A nanobody against a WYL domain-containing protein: mutants in sequence

The target is a WYL domain-containing protein from Pseudomonadota, and the sequence below may be one domain of it. WYL domains are best known from bacterial transcription regulators.

Target sequence: MGQDHLRLAIRLERRLYLHYRDAGGRVSQRVVWPFALVYFEQARVLMAWCEQRGDFRNFRADRIAQAELQEDRYPRRRRALLQALRRTRDDAGHSLLPETDSIDR

The binder is a nanobody, a single antibody domain that reaches its target mostly through three loops, CDR1, CDR2 and CDR3. Residues are numbered sequentially along each chain shown, not by an antibody scheme.

Starting nanobody: EVKLVESGGGLVQPGGSLRLSCAASGSLLDFFIVGWYRQTPGKQRDLVADIIILFNPNYGDSVKGRFTISRDNTKNTVYLQMNSLKPEDTAVYYCYGRLDSDYHYWGQGTQVTVSS

Predicted starting complex, target first:
Amino acid sequence: MGQDHLRLAIRLERRLYLHYRDAGGRVSQRVVWPFALVYFEQARVLMAWCEQRGDFRNFRADRIAQAELQEDRYPRRRRALLQALRRTRDDAGHSLLPETDSIDR
Amino acid sequence: EVKLVESGGGLVQPGGSLRLSCAASGSLLDFFIVGWYRQTPGKQRDLVADIIILFNPNYGDSVKGRFTISRDNTKNTVYLQMNSLKPEDTAVYYCYGRLDSDYHYWGQGTQVTVSS
């Protein structure tokens, strides 16, 4: 049932409004641009760009309390999001380098 | 409350092998990126390998062909198989996990020493 909304948002390239409870128990509302739903034995994972974070993020489908398909299409094609993700990985490895300043601070 | 705990480091002769493990206290599938970095004294941490769902593993140039990253989602564990070890691989190896740009996690590090 809710899986149909996830798949539809991906197929139609539409924004999805999520009520989400993360691993730390934090509840949030987000607008995302979903581009893939990946199935594992123990979980389904929605991959999307998160507008609030300005970044890609995984969402466990079992932690989505509510998913509302929006009327607006997101401003990128799915293929372009996948290409951006691939480029981010290729270029951003150093920008994601761990900092010792969490220890220093 | 997510924790990443490395194990498997140690002293090994050149040409030897080691397998590092990183156990996550929560679900490994929560992380957008999981992987390994290493740091030698006086240098920044360098990417060793990472995994993003949907993509083949990514490796640093100096370890391609010698190291293999893998994950076991049922055990919530990430592995780094290190073969043909060189003295240049001597470093503290850190497990890394990223939910997004604001939420990233580091293990405590495990020492790998490659020496005669």

Every structure and every outcome described here is computed, not measured at the bench.

The target site has three characters. Val38, Phe40, Val45 and Met47 form a greasy patch on its strands. Arg53, Arg57, Arg60, Arg63, Arg86 and Arg89 make much of the surroundings positive, with Asp55 as a negative spot among them. Leu82, Leu85 and Thr88 lie on helices, and a loop at Ala92 and Gly93 borders the site. In the starting model, CDR1 and CDR2 cover the greasy patch and the helices, while CDR3 lies over Arg53, Asp55 and Arg57. Each mutant below is built from the best design so far and compared with it.

1. Asp30Gln + Asn58Glu. Asp30, in CDR1, forms a salt bridge with the target's Arg63, and Asn58, in CDR2, packs against the target's Arg89. The double mutant is inferior by the score, and the starting design remains the best so far. The model gives no reliable placement for either new side chain. Contacts do not explain the drop: Gln30 gives up a negative charge, but Glu58 brings one close to an arginine, and the pair cannot be separated.

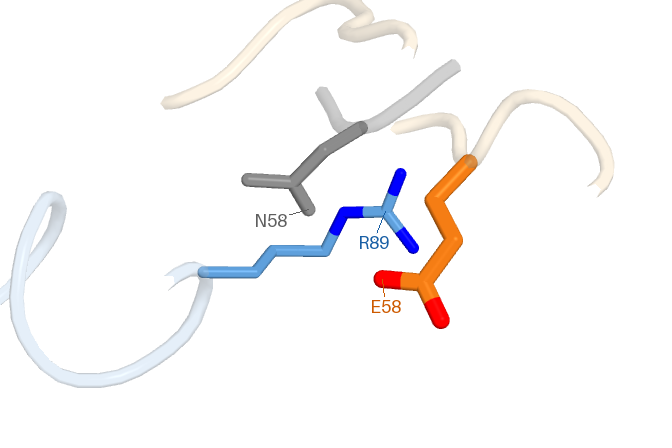
Close-up of Asn58Glu near the target's Arg89, with the old side chain in gray, the new one in orange and the target residue in blue. Here and below, any dashes link polar atoms that lie close in one sampled model; the description keeps to bonds found in a majority of the models.

2. Asp30Phe. The same CDR1 aspartate, with its salt bridge to the target's Arg63, now gives way to a large aromatic residue. Predicted binding is weaker, so the mutation is dropped. Phe30 has no dependable modelled position. The lost charge and the added bulk are both possible causes, and this mutant alone cannot tell them apart.

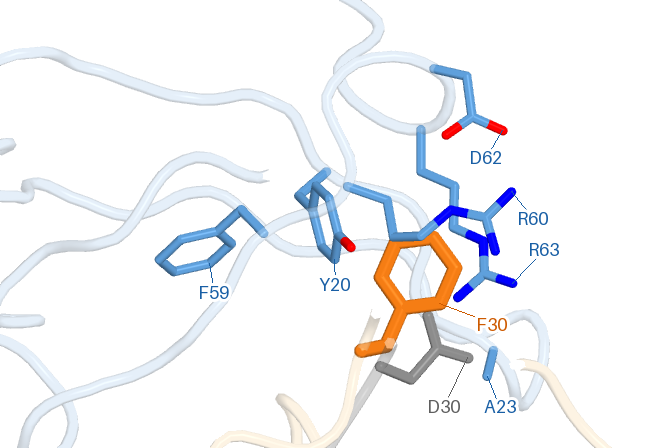
Close-up of Asp30Phe, laid onto the earlier design's pose, with the target's Tyr20, Arg60 and Arg63 among the residues drawn.

3. Leu29Arg. Leu29, in CDR1, rests on the target's Phe40 and Val45, part of the greasy patch. Computed binding goes down by a large margin, and the starting design stays in place. No trustworthy pose emerges for Arg29. The likely reason is polarity: a charged side chain is a poor match for a greasy surface, and the target's Arg60 nearby is positive too.

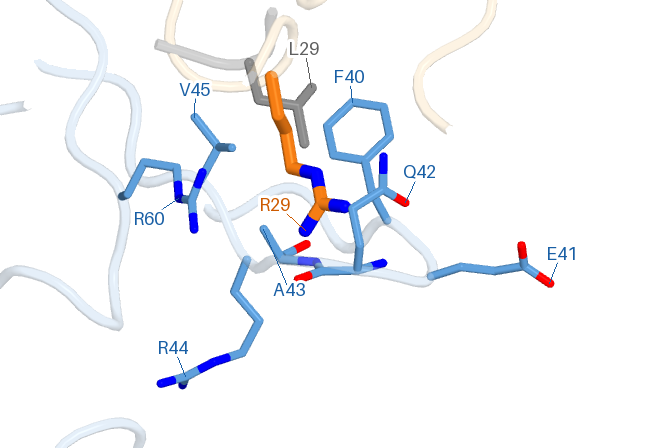
Close-up of Leu29Arg, laid onto the earlier design's pose, with the target's Phe40, Val45 and Arg60 among the residues drawn.

4. Leu99Met + Ser101Lys. Both residues are in CDR3. Leu99 makes only glancing contact with the target's Phe56 and Arg57, while Ser101 packs on Asp55 and bonds to it through its own backbone. The double mutant is superior by the score and becomes the best design so far. Lys101 keeps the backbone hydrogen bond and packs on both Gly54 and Asp55; Met99 touches as lightly as leucine did. Elsewhere, the backbone hydrogen bond from Asn73 to the target's Gln42 disappears. A positive lysine beside a negative aspartate plausibly helps, but the two mutations are not tested apart.

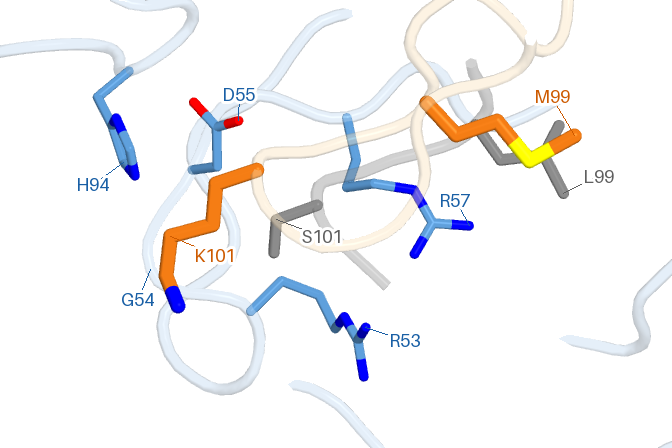
Close-up of Leu99Met and Ser101Lys, with the target's Gly54, Asp55 and Arg57 among the residues drawn.

5. Phe31Leu. Phe31, in CDR1, holds the target's Asn58 through a backbone hydrogen bond. Computed binding stays about level, and the mutation is not carried forward. Leu31 only grazes Asn58, while Met99 now packs on the target's Arg57. Since the original contact comes from the backbone, the phenylalanine ring itself probably contributes little.

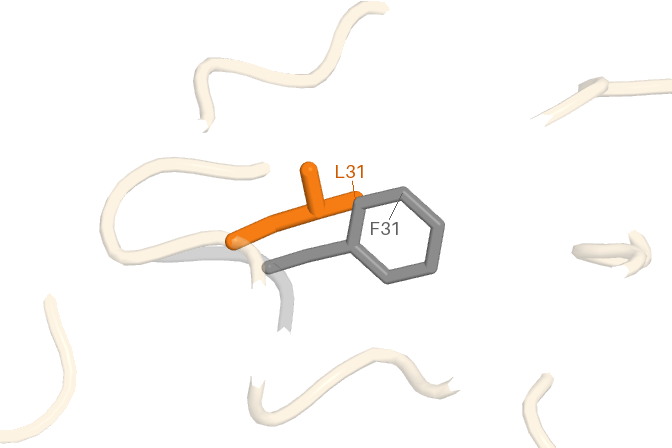
Close-up of Phe31Leu, where no target residue is close enough to be drawn.

6. Ile53Leu + Tyr103Asn. Ile53, in CDR2, packs on the target's Val38, Phe40 and Met47; Tyr103, in CDR3, packs on Arg53. By the score, this mutant and the best design so far are practically even, so the latter is kept. Leu53 still covers Phe40 and Met47 but not Val38, Asn103 hardly reaches Arg53, and Ser27 gains packing on Arg60. Leucine is as greasy as isoleucine, which probably explains why the patch accepts it, although opposing effects from the two mutations could be hidden.

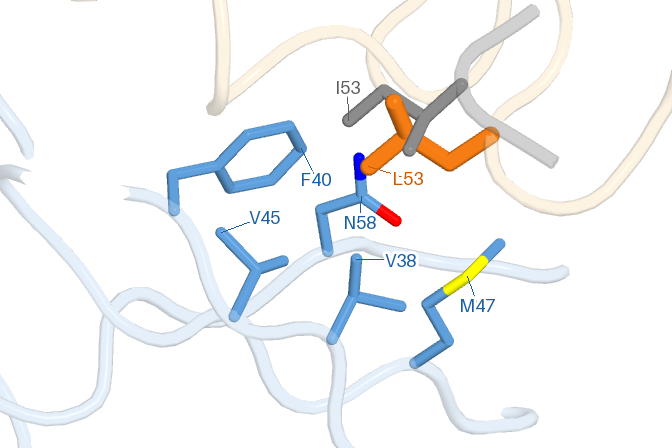
Close-up of Ile53Leu, with the target's Val38, Phe40 and Met47 among the residues drawn.

7. Ile52Val + Asp100Thr. Ile52, in CDR2, packs on the target's Leu85 and Arg89. Asp100, in CDR3, forms salt bridges with Arg53 and Arg57 and packs on both, as well as on Asp55. The double mutant is predicted to weaken binding greatly, and it is set aside. The whole pose shifts: Val52 keeps only Arg89 and Thr100 only Asp55. The salt bridges from Asp30 to Arg63 and from Arg98 to Asp55 are lost, as is Ser27's hydrogen bond to Arg60, while Arg98 turns to Thr88. Removing the negative charge between two arginines is a likely cause, though Val52 may share in it.

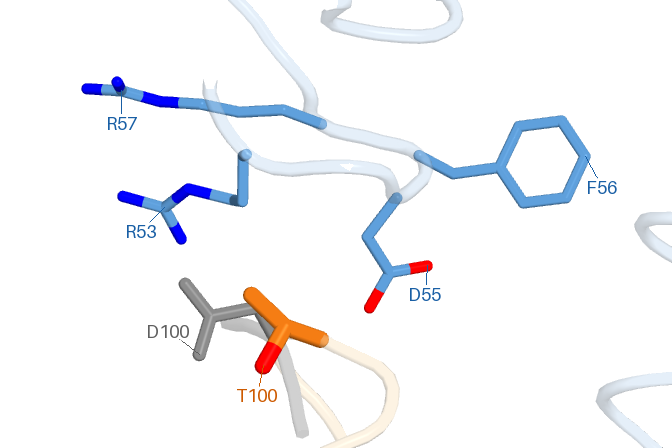
Close-up of Asp100Thr with the target's Arg53, Asp55, Phe56 and Arg57.

8. Phe32Asp + Ile53Glu. In the best design so far, Phe32, in CDR1, packs on the target's Asp55, Phe56, Leu85 and Thr88, and Ile53 sits on Val38, Phe40 and Met47. Predicted binding is much weaker, and neither mutation is kept. Both new side chains lack a confident placement. A charged glutamate is likely to be unwelcome on the greasy patch, but the share owed to Asp32 remains unknown.

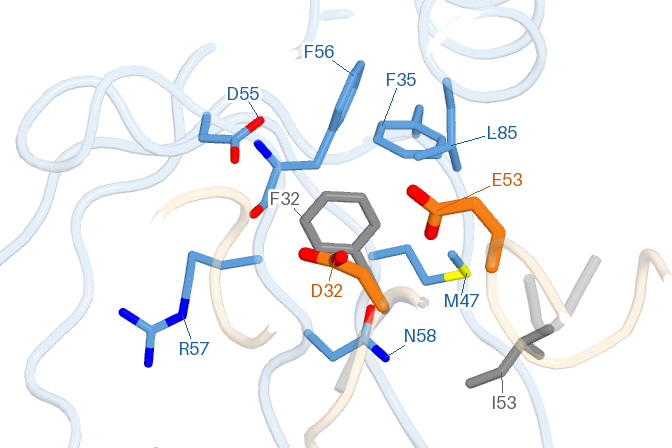
Close-up of Phe32Asp and Ile53Glu, laid onto the earlier design's pose, with the target's Met47, Asp55, Phe56 and Leu85 among the residues drawn.

9. Asp100Ile. Here the CDR3 aspartate that bridges the target's Arg53 and Arg57 is replaced by itself. Computed binding drops sharply, and Asp100 is retained. Ile100 merely brushes Arg53, Asp55 and Phe56. Arg98 leaves its salt bridge with Asp55 for a hydrogen bond to the backbone of Thr88, Ser27 loses its bond to Arg60, and Lys101 no longer packs on Gly54. An uncharged, greasy side chain cannot pair with the two arginines, which is the probable reason.

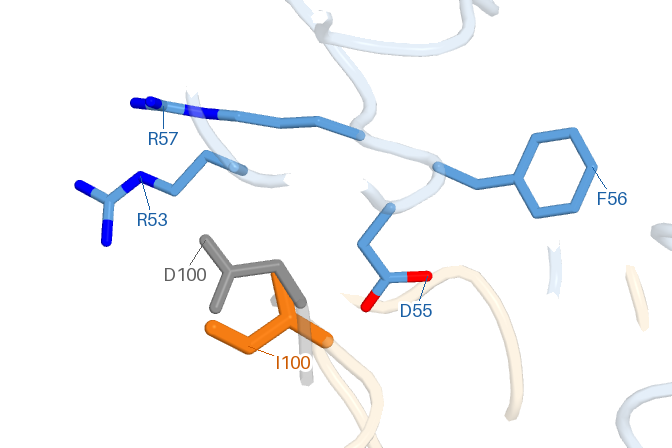
Close-up of Asp100Ile with the target's Arg53, Asp55, Phe56 and Arg57.

10. Asp100Phe. The same aspartate, with the same two salt bridges, is exchanged for a large aromatic ring. The mutant is far inferior by the score and goes no further. Phe100 does pack on the target's Arg53 and Arg57, yet the salt bridges from Arg98 to Asp55 and from Asp102 to Arg53 vanish, along with Lys101's packing on Gly54. Contact with the arginines therefore seems insufficient without a negative charge to balance them.

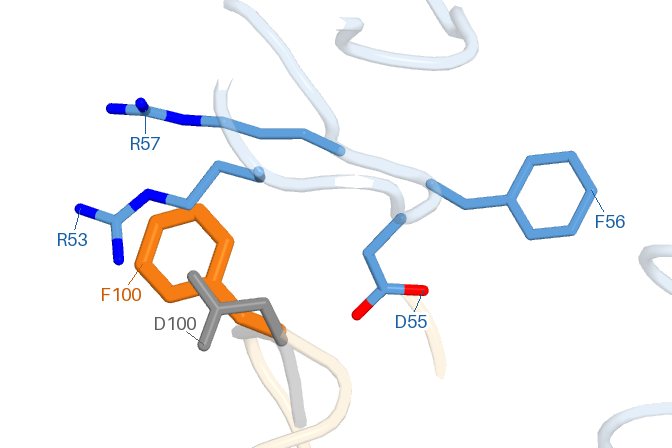
Close-up of Asp100Phe with the target's Arg53, Asp55, Phe56 and Arg57.

11. Asp30Leu. Asp30 still forms its salt bridge with the target's Arg63. Computed binding is essentially unchanged, and the aspartate stays. Leu30 packs on Arg60 instead. In this background, losing the charge carries no visible cost, so the bulk of the aromatic ring is a likelier problem for Phe30 than its neutrality.

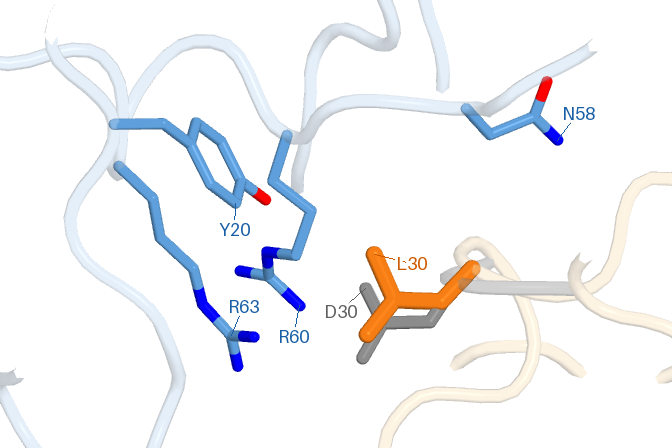
Close-up of Asp30Leu with the target's Tyr20, Asn58, Arg60 and Arg63.

12. His104Gln. His104, in CDR3, has no steady contact with the target. The mutation is predicted to strengthen binding, and this mutant becomes the best design so far. The side chain of Gln104 hydrogen-bonds to the backbone of the target's Gly93. A polar contact where there was none is the probable gain.

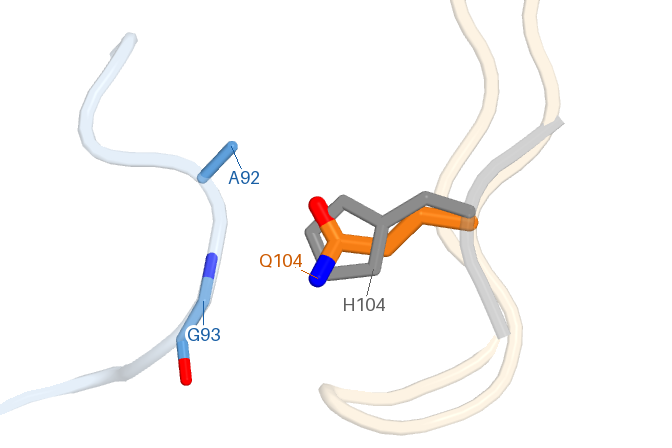
Close-up of His104Gln with the target's Ala92 and Gly93.

13. Ile33Val + Asp100Asn. Ile33, in CDR1, packs on the target's Thr88, while Asp100 keeps its salt bridges to Arg53 and Arg57. Predicted binding is far weaker, so both original residues remain. Val33 finds no steady contact, and Asn100 packs only on Asp55. Ser27 loses its hydrogen bond to Arg60, Phe32 its packing on Asp55, and Lys101 its packing on Gly54. Asparagine is close to aspartate in size but neutral, which again suggests that charge matters, though Val33 may add to the loss.

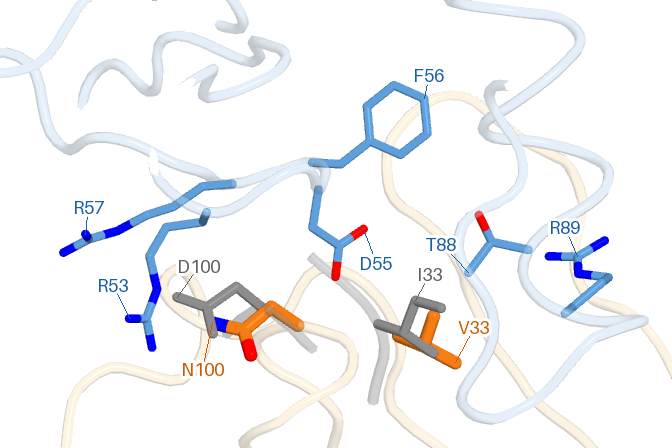
Close-up of Ile33Val and Asp100Asn, with the target's Arg53, Arg57, Thr88 and Arg89 among the residues drawn.

14. Phe32Thr. Phe32 packs on the target's Asp55, Phe56, Leu85 and Thr88. By the score the mutant is superior by a wide margin, and it becomes the best design so far. Thr32 packs on Phe56 and Arg57. Around it, Ile33 gains Arg89, Tyr37 gains Gly93 and Tyr96 gains Ala92, while Leu54 loses Phe35, Phe55 loses Leu85 and Arg98 loses a hydrogen bond to Ser95. A smaller side chain may let its neighbours settle better against the target.

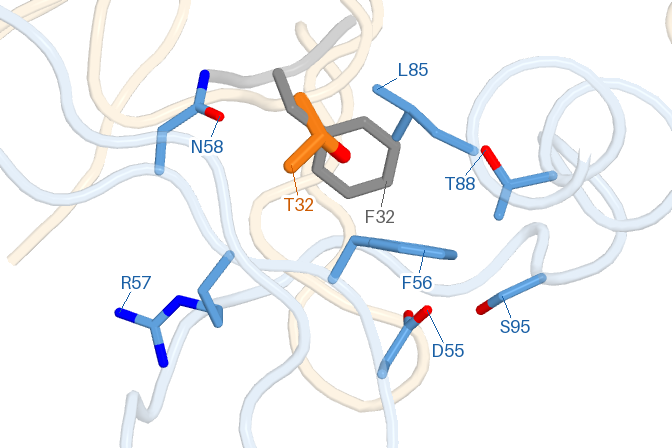
Close-up of Phe32Thr, with the target's Phe56, Arg57, Leu85 and Thr88 among the residues drawn.

15. Phe31Tyr. Phe31 still holds the target's Asn58 through its backbone. The score barely distinguishes this mutant from the best design so far, which is kept. Tyr31 preserves the backbone hydrogen bond, whereas the one from Asn56 to Arg89 is lost. Both side chains are aromatic and of similar size, so a small effect is unsurprising.

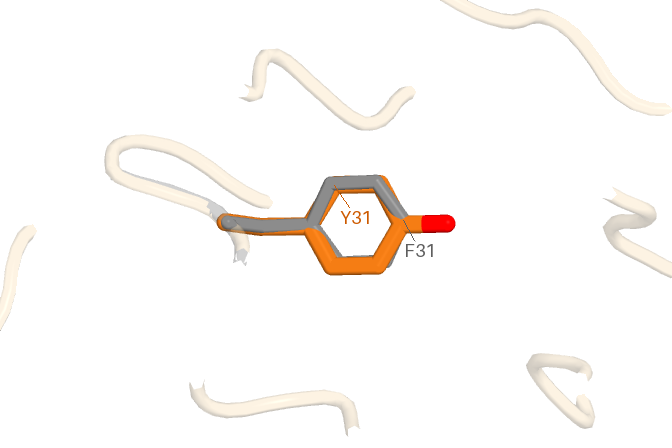
Close-up of Phe31Tyr, where no target residue is close enough to be drawn.

16. Ser27Leu + Ile52Pro. Ser27, in CDR1, hydrogen-bonds to the target's Arg60, and Ile52 packs on Leu85, Arg86 and Arg89. Computed binding goes down steeply, and the mutant is discarded. Neither new residue is placed with confidence. Leucine's side chain cannot replace the hydrogen bond from serine, but whether that or the proline matters more is unresolved.

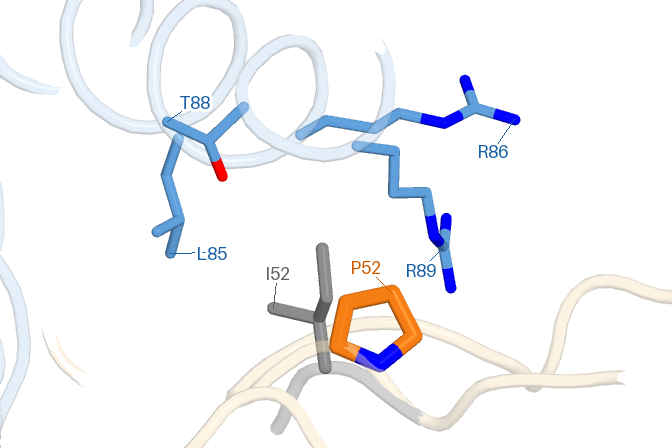
Close-up of Ile52Pro, laid onto the earlier design's pose, with the target's Leu85, Arg86, Thr88 and Arg89.

17. Ile33Leu. Ile33 now packs on the target's Thr88 and Arg89. Predicted binding is neither clearly stronger nor clearly weaker, and isoleucine is retained. Leu33 keeps Arg89 and trades Thr88 for Ala92. The two residues match in size and greasiness, which probably accounts for the even result.

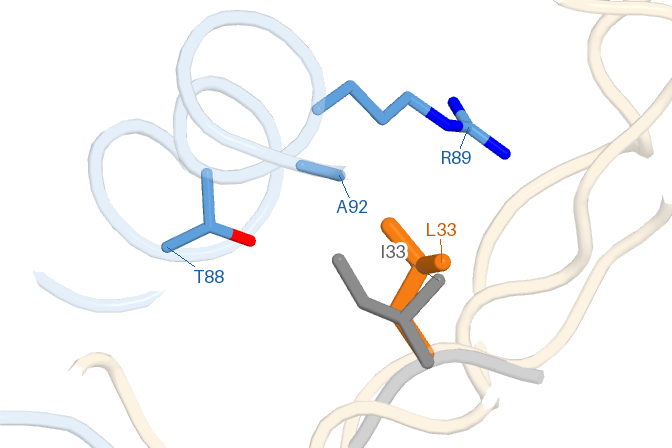
Close-up of Ile33Leu with the target's Thr88, Arg89 and Ala92.

18. Asp102Ala. Asp102, in CDR3, has a salt bridge with the target's Arg53 in the starting model, but in the best design so far it only grazes that residue. The mutant scores about the same and is not adopted. Ala102 touches Arg53 just as lightly, and the side chain of Lys101 moves its hydrogen bond from the backbone of Arg53 to that of Gly54. With so little contact to lose, a flat result is reasonable.

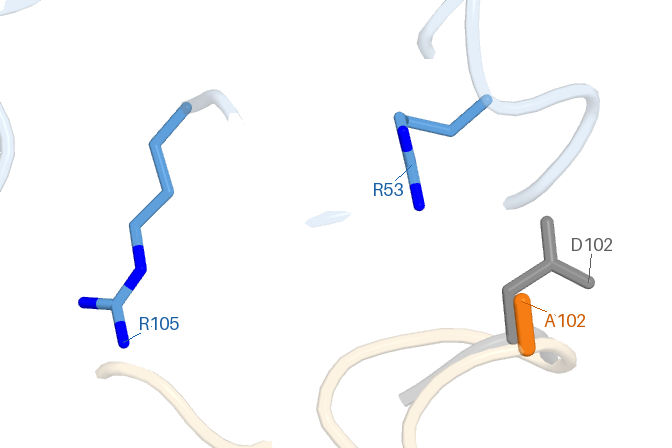
Close-up of Asp102Ala with the target's Arg53 and Arg105.

19. Ile52Met. Ile52 packs on the target's Leu85, Arg86 and Arg89. Computed binding holds steady, and the mutation is left out. Met52 keeps Leu85 and Arg89 but not Arg86. Phe55 gains Leu85, while Thr32 loses Phe56 and Asn58 loses Arg89. Methionine is also greasy and of comparable size, so it probably fills much the same role.

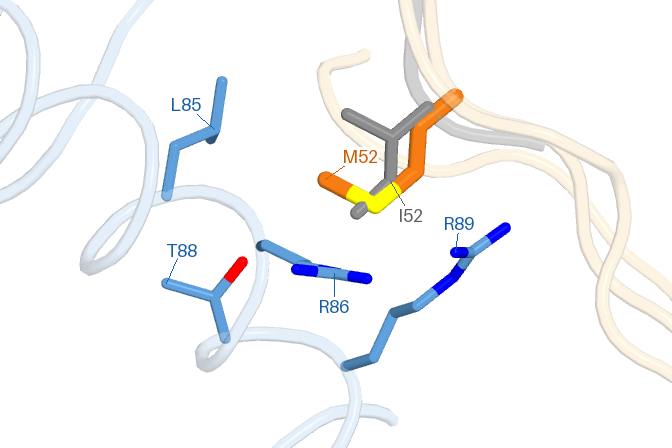
Close-up of Ile52Met with the target's Leu85, Arg86, Thr88 and Arg89.

The overall best is the Phe32Thr mutant, which also carries Leu99Met, Ser101Lys and His104Gln. It is far superior to the starting design by the score, and its interface is predicted with confidence.

Final nanobody: EVKLVESGGGLVQPGGSLRLSCAASGSLLDFTIVGWYRQTPGKQRDLVADIIILFNPNYGDSVKGRFTISRDNTKNTVYLQMNSLKPEDTAVYYCYGRMDKDYQYWGQGTQVTVSS

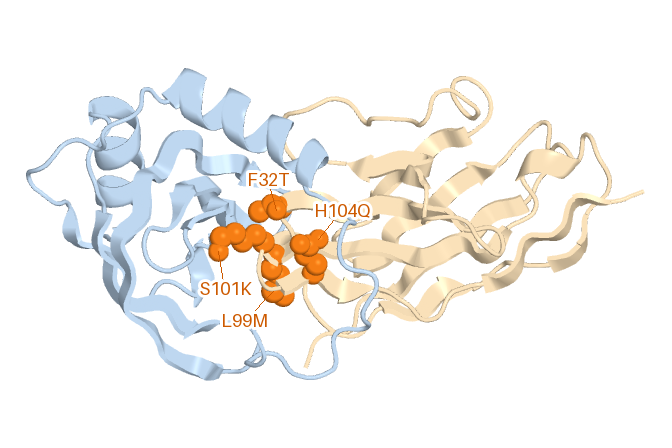
The whole final complex, with the target in pale blue, the binder in pale orange and the side chains that differ from the start as orange spheres.

What this target wants from a binder, as far as the predictions favor it, begins with a negative charge at position 100. Asp100 sits between the target's Arg53 and Arg57, and every replacement comes with a large predicted loss. Isoleucine and phenylalanine show this alone; threonine and asparagine agree, but each arrives with a second mutation.

The greasy patch of Val38, Phe40, Val45 and Met47 calls for greasy side chains at positions 29 and 53. Arginine at 29 is strongly disfavored. At 53, leucine is tolerated alongside Asn103, and glutamate fails alongside Asp32. Positions 33 and 52, facing the helices, accept similar greasy residues: leucine at 33, methionine at 52. Valine at either and proline at 52 appear only in poor pairs, so their own effects are uncertain.

Position 32 favors a small polar threonine over a bulky phenylalanine, a reminder that more contact at one residue does not guarantee a better score. Position 104 favors glutamine, which reaches the backbone of Gly93. Lys101 suits the surroundings of Asp55, although its benefit is tied to Met99.

Other positions are more forgiving. Position 31 accepts phenylalanine, leucine or tyrosine, and position 102 accepts alanine. Position 30 takes aspartate or leucine, but phenylalanine there is best avoided. The salt bridges from Asp50 to Arg89 and from Arg98 to Asp55 look valuable in the final model, but neither binder residue is mutated here, so their importance remains an expectation.